Antibody variants against a PadR-family regulator

The target is a transcription regulator PadR N-terminal domain-containing protein, or possibly one domain of it. Its binding site spans parts of two helices, neighboring strands and nearby loops.

Target sequence: MVQRQLSSDLLRGHVDTMILKLLQSGDKYGYEISKLIYTNSNEQYEIKEATMYSSLKRLEKDGCIISYWGDATQGGRRKYYKITPIGEDTYTQNKNDWEQAKRILERLL

Starting antibody Fv: VH: EVQLVQSGAEVKKPGESLKISCKGSGYSFHGLIIGWVRQMPGKGLEWMGIIGLRNSKIRYSPSFQGQVTISADKSITTAYLQWSSLKASDTAMYYCARLSTSRGGYFDYWGQGTLVTVSS VL: DIVMTQTPLSSPVTLGQPASISCRSSQSLLSGGGVSYLSWLQQRPGQPPRLLIYKASTRFSGVPDRFSGSGAGTDFTLKISRVEAEDVGVYYCMQTHSSPYTFGGGTKVEIK

Here is the predicted structure of the unmutated complex.
Amino acid sequence: MVQRQLSSDLLRGHVDTMILKLLQSGDKYGYEISKLIYTNSNEQYEIKEATMYSSLKRLEKDGCIISYWGDATQGGRRKYYKITPIGEDTYTQNKNDWEQAKRILERLL
Amino acid sequence: EVQLVQSGAEVKKPGESLKISCKGSGYSFHGLIIGWVRQMPGKGLEWMGIIGLRNSKIRYSPSFQGQVTISADKSITTAYLQWSSLKASDTAMYYCARLSTSRGGYFDYWGQGTLVTVSS
Amino acid sequence: DIVMTQTPLSSPVTLGQPASISCRSSQSLLSGGGVSYLSWLQQRPGQPPRLLIYKASTRFSGVPDRFSGSGAGTDFTLKISRVEAEDVGVYYCMQTHSSPYTFGGGTKVEIK
């Protein structure tokens, strides 16, 4: 199913921040992350797999997350992601930046 | 092979400043997170903090917050540890180590250490 | 802070005999993916630390198979099946589950 999506350029910093937020509550694998974005947006944002894995790759390269193969107890191996302390600080900064941008835009739009 | 090469030993007096370095190199230098670890003479290991070389974001151990400055220059893949005013109690061996991100979080490669001696 | 408690503090062993080192964490090191964020490091006299084991039981590249790690959650063990002269040094467990990252107090392995 294809839904109207926001521009990838518009979303780039926000997708990274969405993923970091989710990982603050514990390690997750890719499908779990995409599912949570969908359900937490009240089913209004279905992130494409390519967009999500591009973000995960960038976050790992930046040191914001680590990855590992999980225990194979549930139907095949899953690649899990964990937020690092660097990622926690990145999330906090990104959230603060968004709050400031929101206040600015509310005055100008 | 991944290597972390630290700056040489330092002999200083109390009150002096110091900046020591840890340069990463090697084919698979991925993830670019460097941690600093202190080992006081005859003692165990203490984690001081980590820095992401790509974004210069830092997390300090609470025991070291405000005691040292961690910084980086990503253009030369180098992390730094700096004191503005050394104390005799800063006498220790200081190691840097890389936090691996792609196969779990663990410190896989360690620098050779920088001995810092602070005496009057 | 997660406190890491190692026992024994000192482990004198006869060459060729086994050694066993225990590490206990004050909180679980288990991840959502079922692995434990526990590493074992070796520090030979006058040398920097060297990684032996990560994820509680995975041997790092180049580490001899006489080293093995076991355990999950809060209780972990490093075993050396047949101690050699080059195994003399201090062994540390370390957790990377939560900041601040913390080490055990170390276990000195020496030849008696």

Numbering runs sequentially along each chain. All structures and effects on binding are computed estimates, untested by experiment.

Suppose heavy-chain Ser100→Asn were present. Would the antibody become a poorer binder?

Prediction: Yes, a far poorer one. This CDR-H3 serine only grazes target Ile66, and the variant cannot be placed reliably on the target. The loop may need a small residue here, but the contacts do not explain the loss.

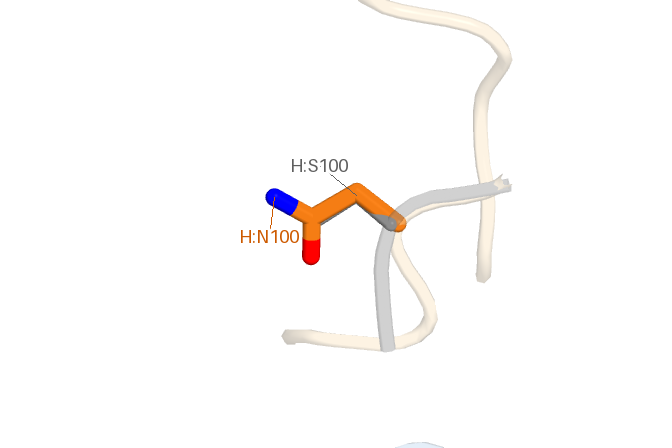
Heavy-chain Ser100→Asn is overlaid on the earlier pose, old side chain gray and new orange, with no target residue (blue in other close-ups) near enough to draw. The close-ups each come from a single predicted structure, whose polar contacts are dashed; the text follows the consensus of the predictions, so the two can differ.

Is light-chain Ser31→Gly worth making?

Prediction: Probably, yes; a gain in binding is expected. The CDR-L1 serine's hydrogen bond and packing with target Tyr68 disappear. However, the backbone of light-chain Gly32 now bonds to target Asp27 and replaces light-chain Gly33 in bonding to Tyr68, so glycine may let the loop settle more favorably. Heavy-chain Lys57 also gains contact with target Thr90. This variant becomes the running best.

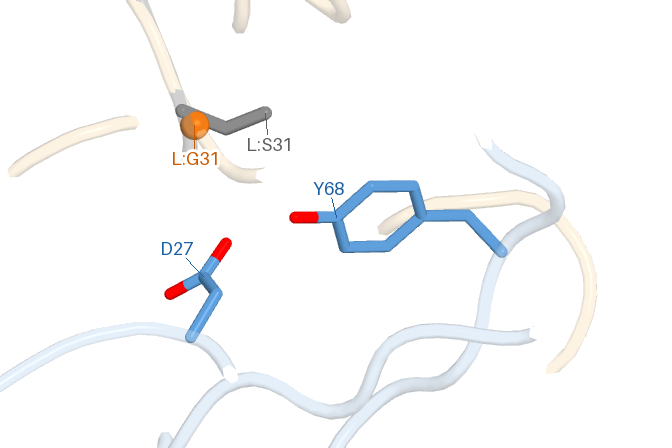
Light-chain Ser31→Gly is shown with target Asp27 and Tyr68.

Does heavy-chain Arg54→His + light-chain Gly32→Tyr raise binding?

Prediction: It doesn't; it lowers it sharply. The CDR-H2 arginine lies against target Lys61 and Asp62, bonding to the lysine's backbone and forming a salt bridge with the aspartate. Histidine offers only a hydrogen bond to Asp62. Tyrosine reaches target Ser25, Gly26 and Asp27 but gives up glycine's backbone bonds. Either change could be responsible.

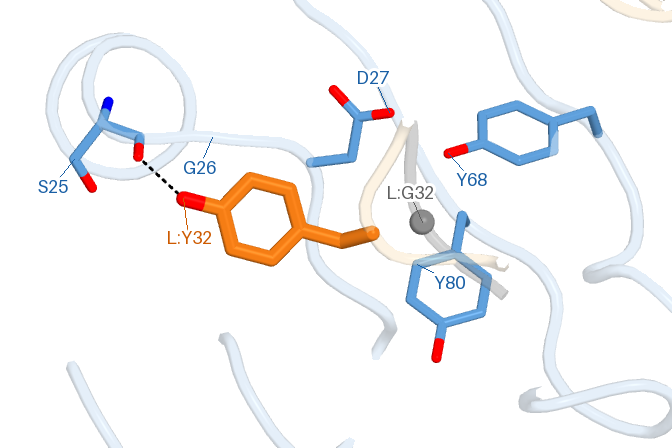
Light-chain Gly32→Tyr is shown with target Ser25, Gly26, Asp27 and Tyr68.

Would swapping the running best for the heavy-chain Thr101→Tyr + Gly104→Tyr variant improve binding?

Prediction: No, it is a large setback. Both original residues form backbone hydrogen bonds with Ser67 on a target strand, and the threonine rests against target Ile66. No dependable pose emerges for the variant, perhaps because two added rings crowd this close backbone pairing.

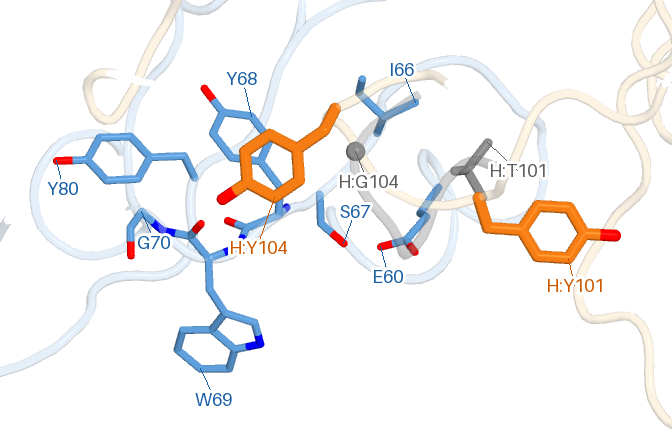
Heavy-chain Thr101→Tyr + Gly104→Tyr is overlaid on the earlier pose near target Ile66, Ser67, Tyr68 and Trp69.

Would the antibody bind better or worse after heavy-chain Arg54→Gln + Ser100→Ile?

Prediction: Much worse. The salt bridge to target Asp62 is lost, as is the bond from light-chain Gly32 to target Tyr68. Glutamine and isoleucine merely brush target Asn96 and Gln93, respectively, outside the usual site, which suggests a shifted pose.

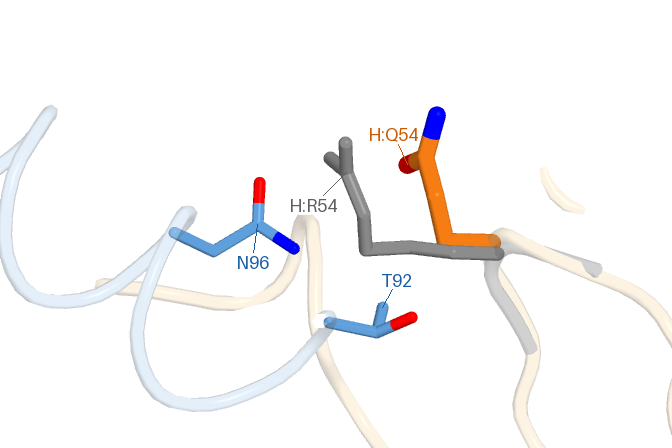
Heavy-chain Arg54→Gln is shown near target Thr92 and Asn96, with the old binder overlaid on the new pose.

Suppose heavy-chain Thr101→Asn + Ser102→Thr were present. Would binding be poorer?

Prediction: No, about as good as before. Asparagine keeps the contact with target Ile66 but loses the backbone bond to Ser67, while position 102 stays peripheral. Heavy-chain Lys57 trades packing against target Thr90 for a hydrogen bond. These small changes may balance, and neither substitution is kept.

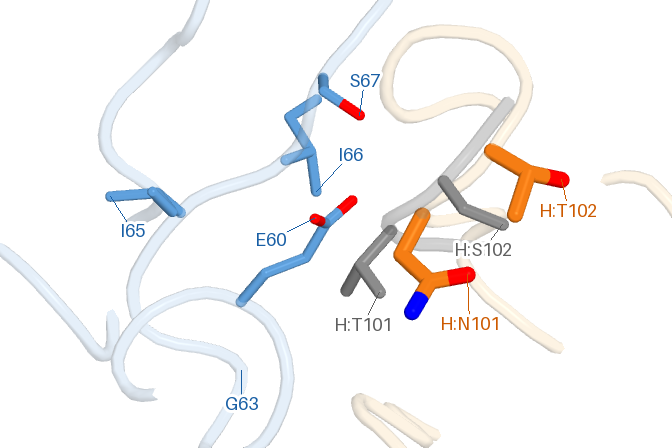
Heavy-chain Thr101→Asn + Ser102→Thr is shown with target Glu60, Ile66 and Ser67.

Is heavy-chain Ile50→Asn worth making?

Prediction: Probably not; binding is expected to fall steeply. Isoleucine sits against target Pro85 and Ile86, a nonpolar patch on a helix, whereas asparagine hardly reaches Ile86. With no other substitution involved, lost hydrophobic packing is the likely cause.

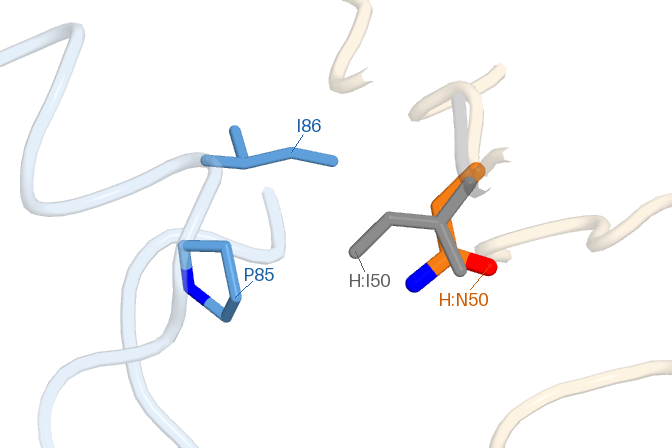
Heavy-chain Ile50→Asn is shown with target Pro85 and Ile86.

Does heavy-chain Arg54→Tyr + light-chain Gly33→Thr raise binding?

Prediction: It doesn't; it lowers it. Tyrosine still touches target Lys61 but cannot form the salt bridge to Asp62. Threonine meets target Tyr68 and Tyr80, hydrogen-bonding to the former, yet loses glycine's backbone bond to target Asp71. Light-chain Gly32 also loses its backbone bonds, and heavy-chain Lys57 its packing against target Thr90. The new contacts apparently fail to compensate.

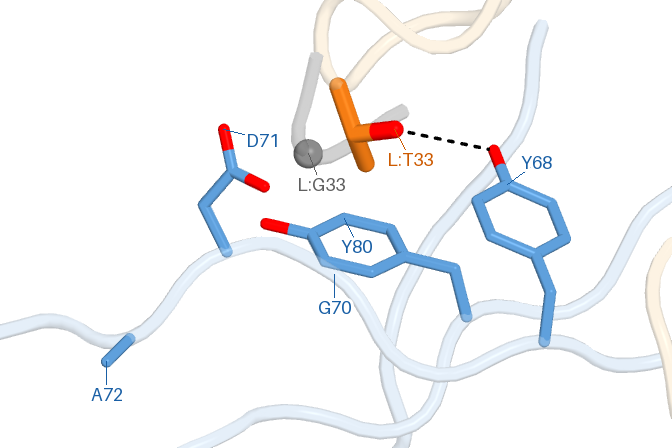
Light-chain Gly33→Thr is shown with target Tyr68, Asp71 and Tyr80.

Would replacing the running best with the heavy-chain Ile50→Phe + light-chain Gly32→Val variant improve binding?

Prediction: No, it is a major setback. The variant's placement is too uncertain to assign contacts. Phenylalanine may be too bulky for the target's Pro85 and Ile86 patch, or branched valine may distort the loop that bonds to target Asp27 and Tyr68.

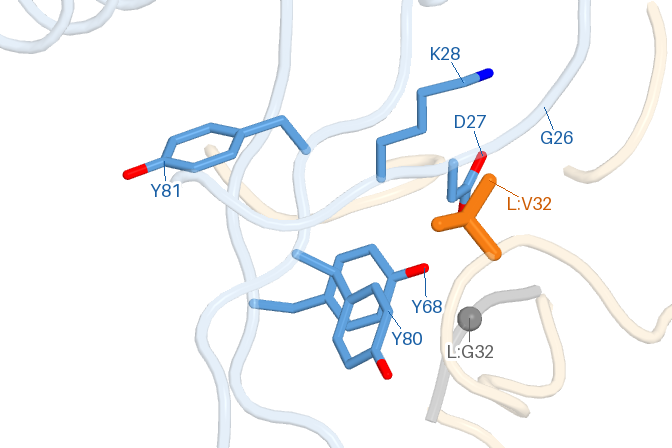
Light-chain Gly32→Val is overlaid on the earlier pose near target Asp27, Tyr68 and Tyr80.

Would the antibody bind better or worse after heavy-chain Gly52→Ala + Ser102→Thr?

Prediction: Better. Each substitution adds a methyl group. Alanine picks up light contact with target Asp62 and Gly63, and threonine with target Tyr68. Heavy-chain Lys57 switches from packing to hydrogen bonding with target Thr90, and heavy-chain Arg59 bonds to the backbone of target Pro85. A snugger fit is plausible, though neither substitution can be credited alone. Both enter the running best.

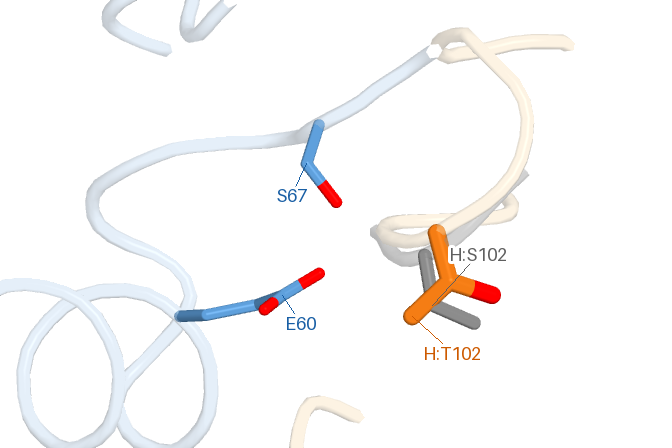
Heavy-chain Ser102→Thr is shown with target Glu60 and Ser67.

Suppose heavy-chain Phe29→Thr + His30→Asp were present. Would the antibody become a poorer binder?

Prediction: No, a better one. In CDR-H1, phenylalanine has no consistent target contact, while threonine just reaches target Lys61. Aspartate lies against that lysine as histidine does, and its negative charge may suit it better, although the two effects are not separated. Heavy-chain Arg54 loses packing against target Asp62 but keeps the salt bridge. Both substitutions are carried forward.

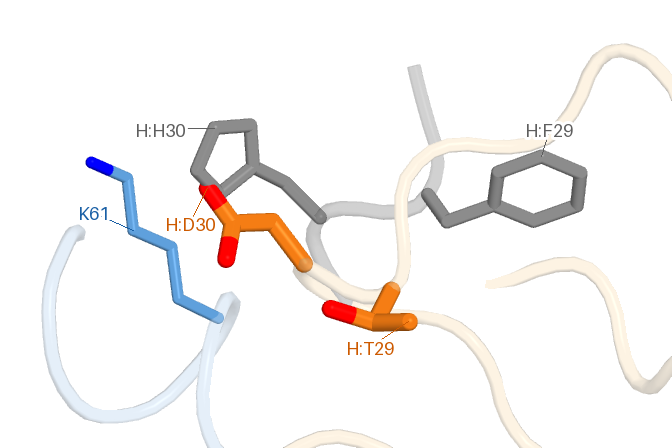
Heavy-chain Phe29→Thr + His30→Asp is shown with target Lys61.

Is light-chain Gly32→Ala + Tyr101→Leu worthwhile?

Prediction: Probably not; binding is expected to fall. Alanine contacts target Asp27 and Tyr80 and keeps the backbone bond to Tyr68, but loses the one to Asp27. In CDR-L3, leucine gives up tyrosine's contact with target Pro85. Either loss could matter.

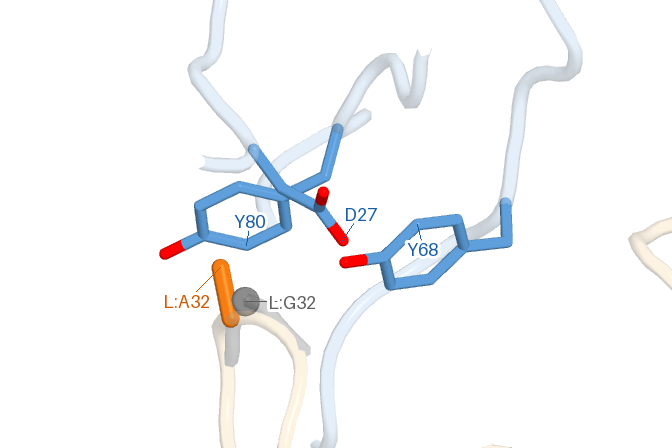
Light-chain Gly32→Ala is shown with target Asp27, Tyr68 and Tyr80.

Does heavy-chain Arg54→Ser + light-chain Gly33→Asp raise binding?

Prediction: It doesn't; it lowers it greatly. Serine bonds to the backbone of target Lys61 but offers no charge to pair with Asp62. The new aspartate meets target Gly70, Ala72 and Tyr80, and its side chain replaces glycine's backbone in bonding to target Asp71. The missing salt bridge is again a suspect.

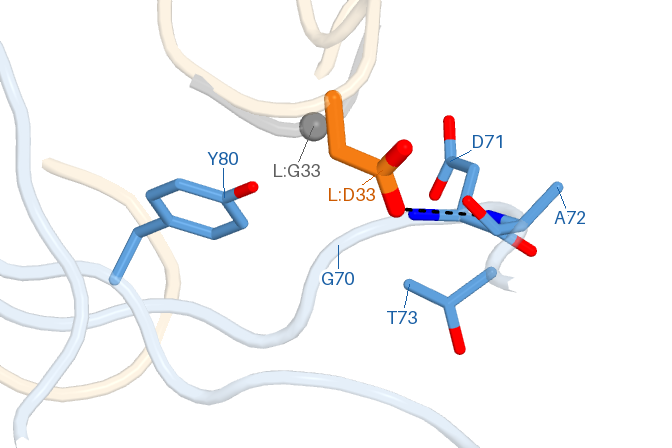
Light-chain Gly33→Asp is shown with target Gly70, Asp71, Ala72 and Tyr80.

Would swapping the running best for the heavy-chain Arg103→Met variant improve binding?

Prediction: No, it is a lateral change. Arginine's backbone bond to target Ser67 gives way to glancing contact, and the bond to target Tyr68 moves from light-chain Gly32 to Gly33. This arginine's charge seems dispensable, but the running best stays unchanged.

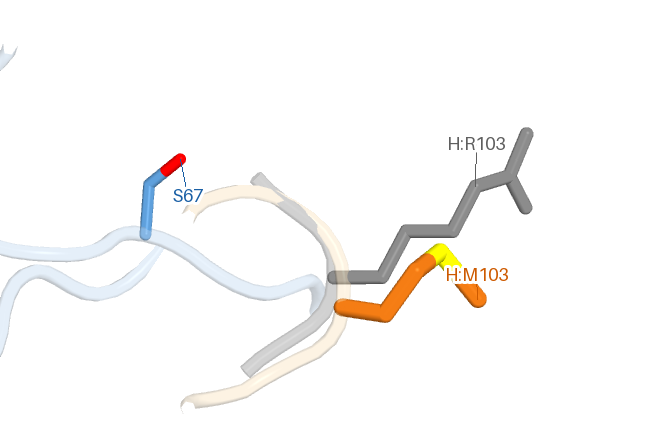
Heavy-chain Arg103→Met is shown with target Ser67.

Would binding be better or worse after heavy-chain Arg59→Tyr + light-chain Tyr101→Ile?

Prediction: Far worse, apparently. Both original residues press against target Pro85, and the arginine forms salt bridges with target Glu88 and Asp89. The variant has no trustworthy pose, possibly because it removes a charge and reshapes the packing around one helix.

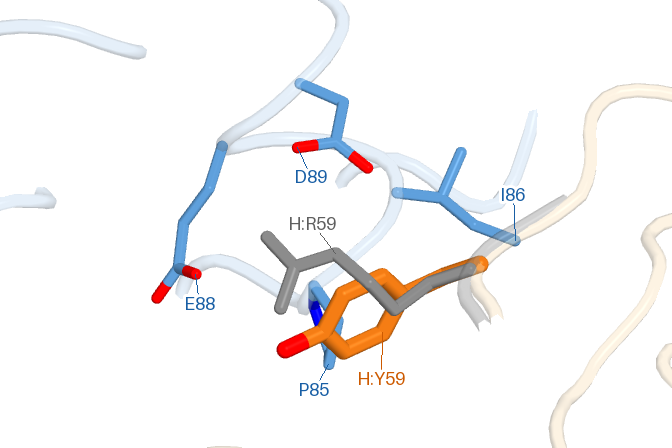
Heavy-chain Arg59→Tyr is overlaid on the earlier pose near target Pro85, Glu88 and Asp89.

Suppose heavy-chain Lys57→Phe + Arg59→His were present. Would binding be poorer?

Prediction: Yes, poorer. Phenylalanine keeps lysine's contact with target Ile86 but cannot hydrogen-bond to Thr90. Histidine touches target Pro85 and Ile86 and bonds to Asp89, without arginine's salt bridges. Since packing survives, lost polar and charge pairing with this acidic helix is the likelier cause.

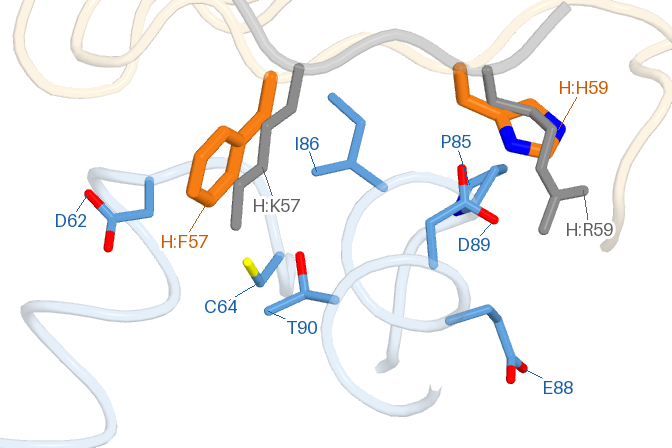
Heavy-chain Lys57→Phe + Arg59→His is shown with target Pro85, Ile86, Glu88, Asp89 and Thr90.

Is heavy-chain Thr101→Lys + light-chain Tyr37→Asp worth making?

Prediction: Not for binding; little change is expected. Lysine keeps the backbone bond to target Ser67 and contacts Glu60 instead of Ile66. Aspartate trades tyrosine's packing and its hydrogen bond to target Asp27 for a salt bridge with target Lys82. It also sits near the like charge of Asp27, which loses its bond to light-chain Gly32. Gains and losses may cancel, and the variant is not kept.

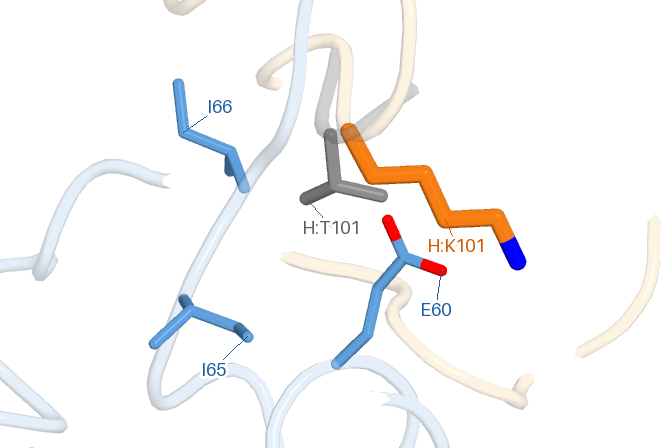
Heavy-chain Thr101→Lys is shown with target Glu60, Ile65 and Ile66.

The best design overall combines light-chain Ser31→Gly with heavy-chain Phe29→Thr + His30→Asp + Gly52→Ala + Ser102→Thr. It has a confidently modeled interface and is predicted to bind far better than the start.

Final sequence: VH: EVQLVQSGAEVKKPGESLKISCKGSGYSTDGLIIGWVRQMPGKGLEWMGIIALRNSKIRYSPSFQGQVTISADKSITTAYLQWSSLKASDTAMYYCARLSTTRGGYFDYWGQGTLVTVSS VL: DIVMTQTPLSSPVTLGQPASISCRSSQSLLGGGGVSYLSWLQQRPGQPPRLLIYKASTRFSGVPDRFSGSGAGTDFTLKISRVEAEDVGVYYCMQTHSSPYTFGGGTKVEIK

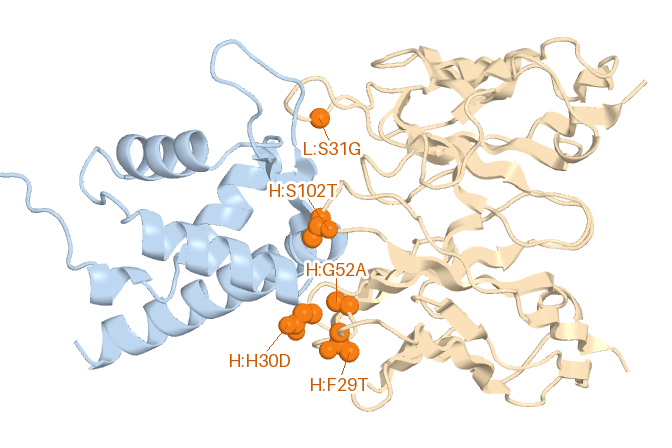
The final complex shows the target in pale blue and the binder in pale orange, with side chains that differ from the start as orange spheres.

The predictions favor nonpolar packing flanked by matching charges. Target Pro85 and Ile86 suit aliphatic heavy-chain Ile50, with aromatic light-chain Tyr101 alongside. Long, positive heavy-chain side chains surround this patch: Arg54 for target Asp62, Lys57 for target Thr90, and Arg59 for target Glu88 and Asp89. Acidic heavy-chain Asp30 faces target Lys61. Apart from Ile50, these preferences are inferred from paired substitutions.

Along the target's strand and loops, the predictions favor backbone hydrogen bonds, supported by glycines at light-chain positions 31 to 33 and by CDR-H3 lying against target Ser67. Heavy-chain positions 101 and 103 tolerate some variety. The changes to avoid are making heavy-chain Ile50 polar, enlarging heavy-chain Ser100, placing rings at both heavy-chain 101 and 104, and removing the CDR-H2 salt bridges.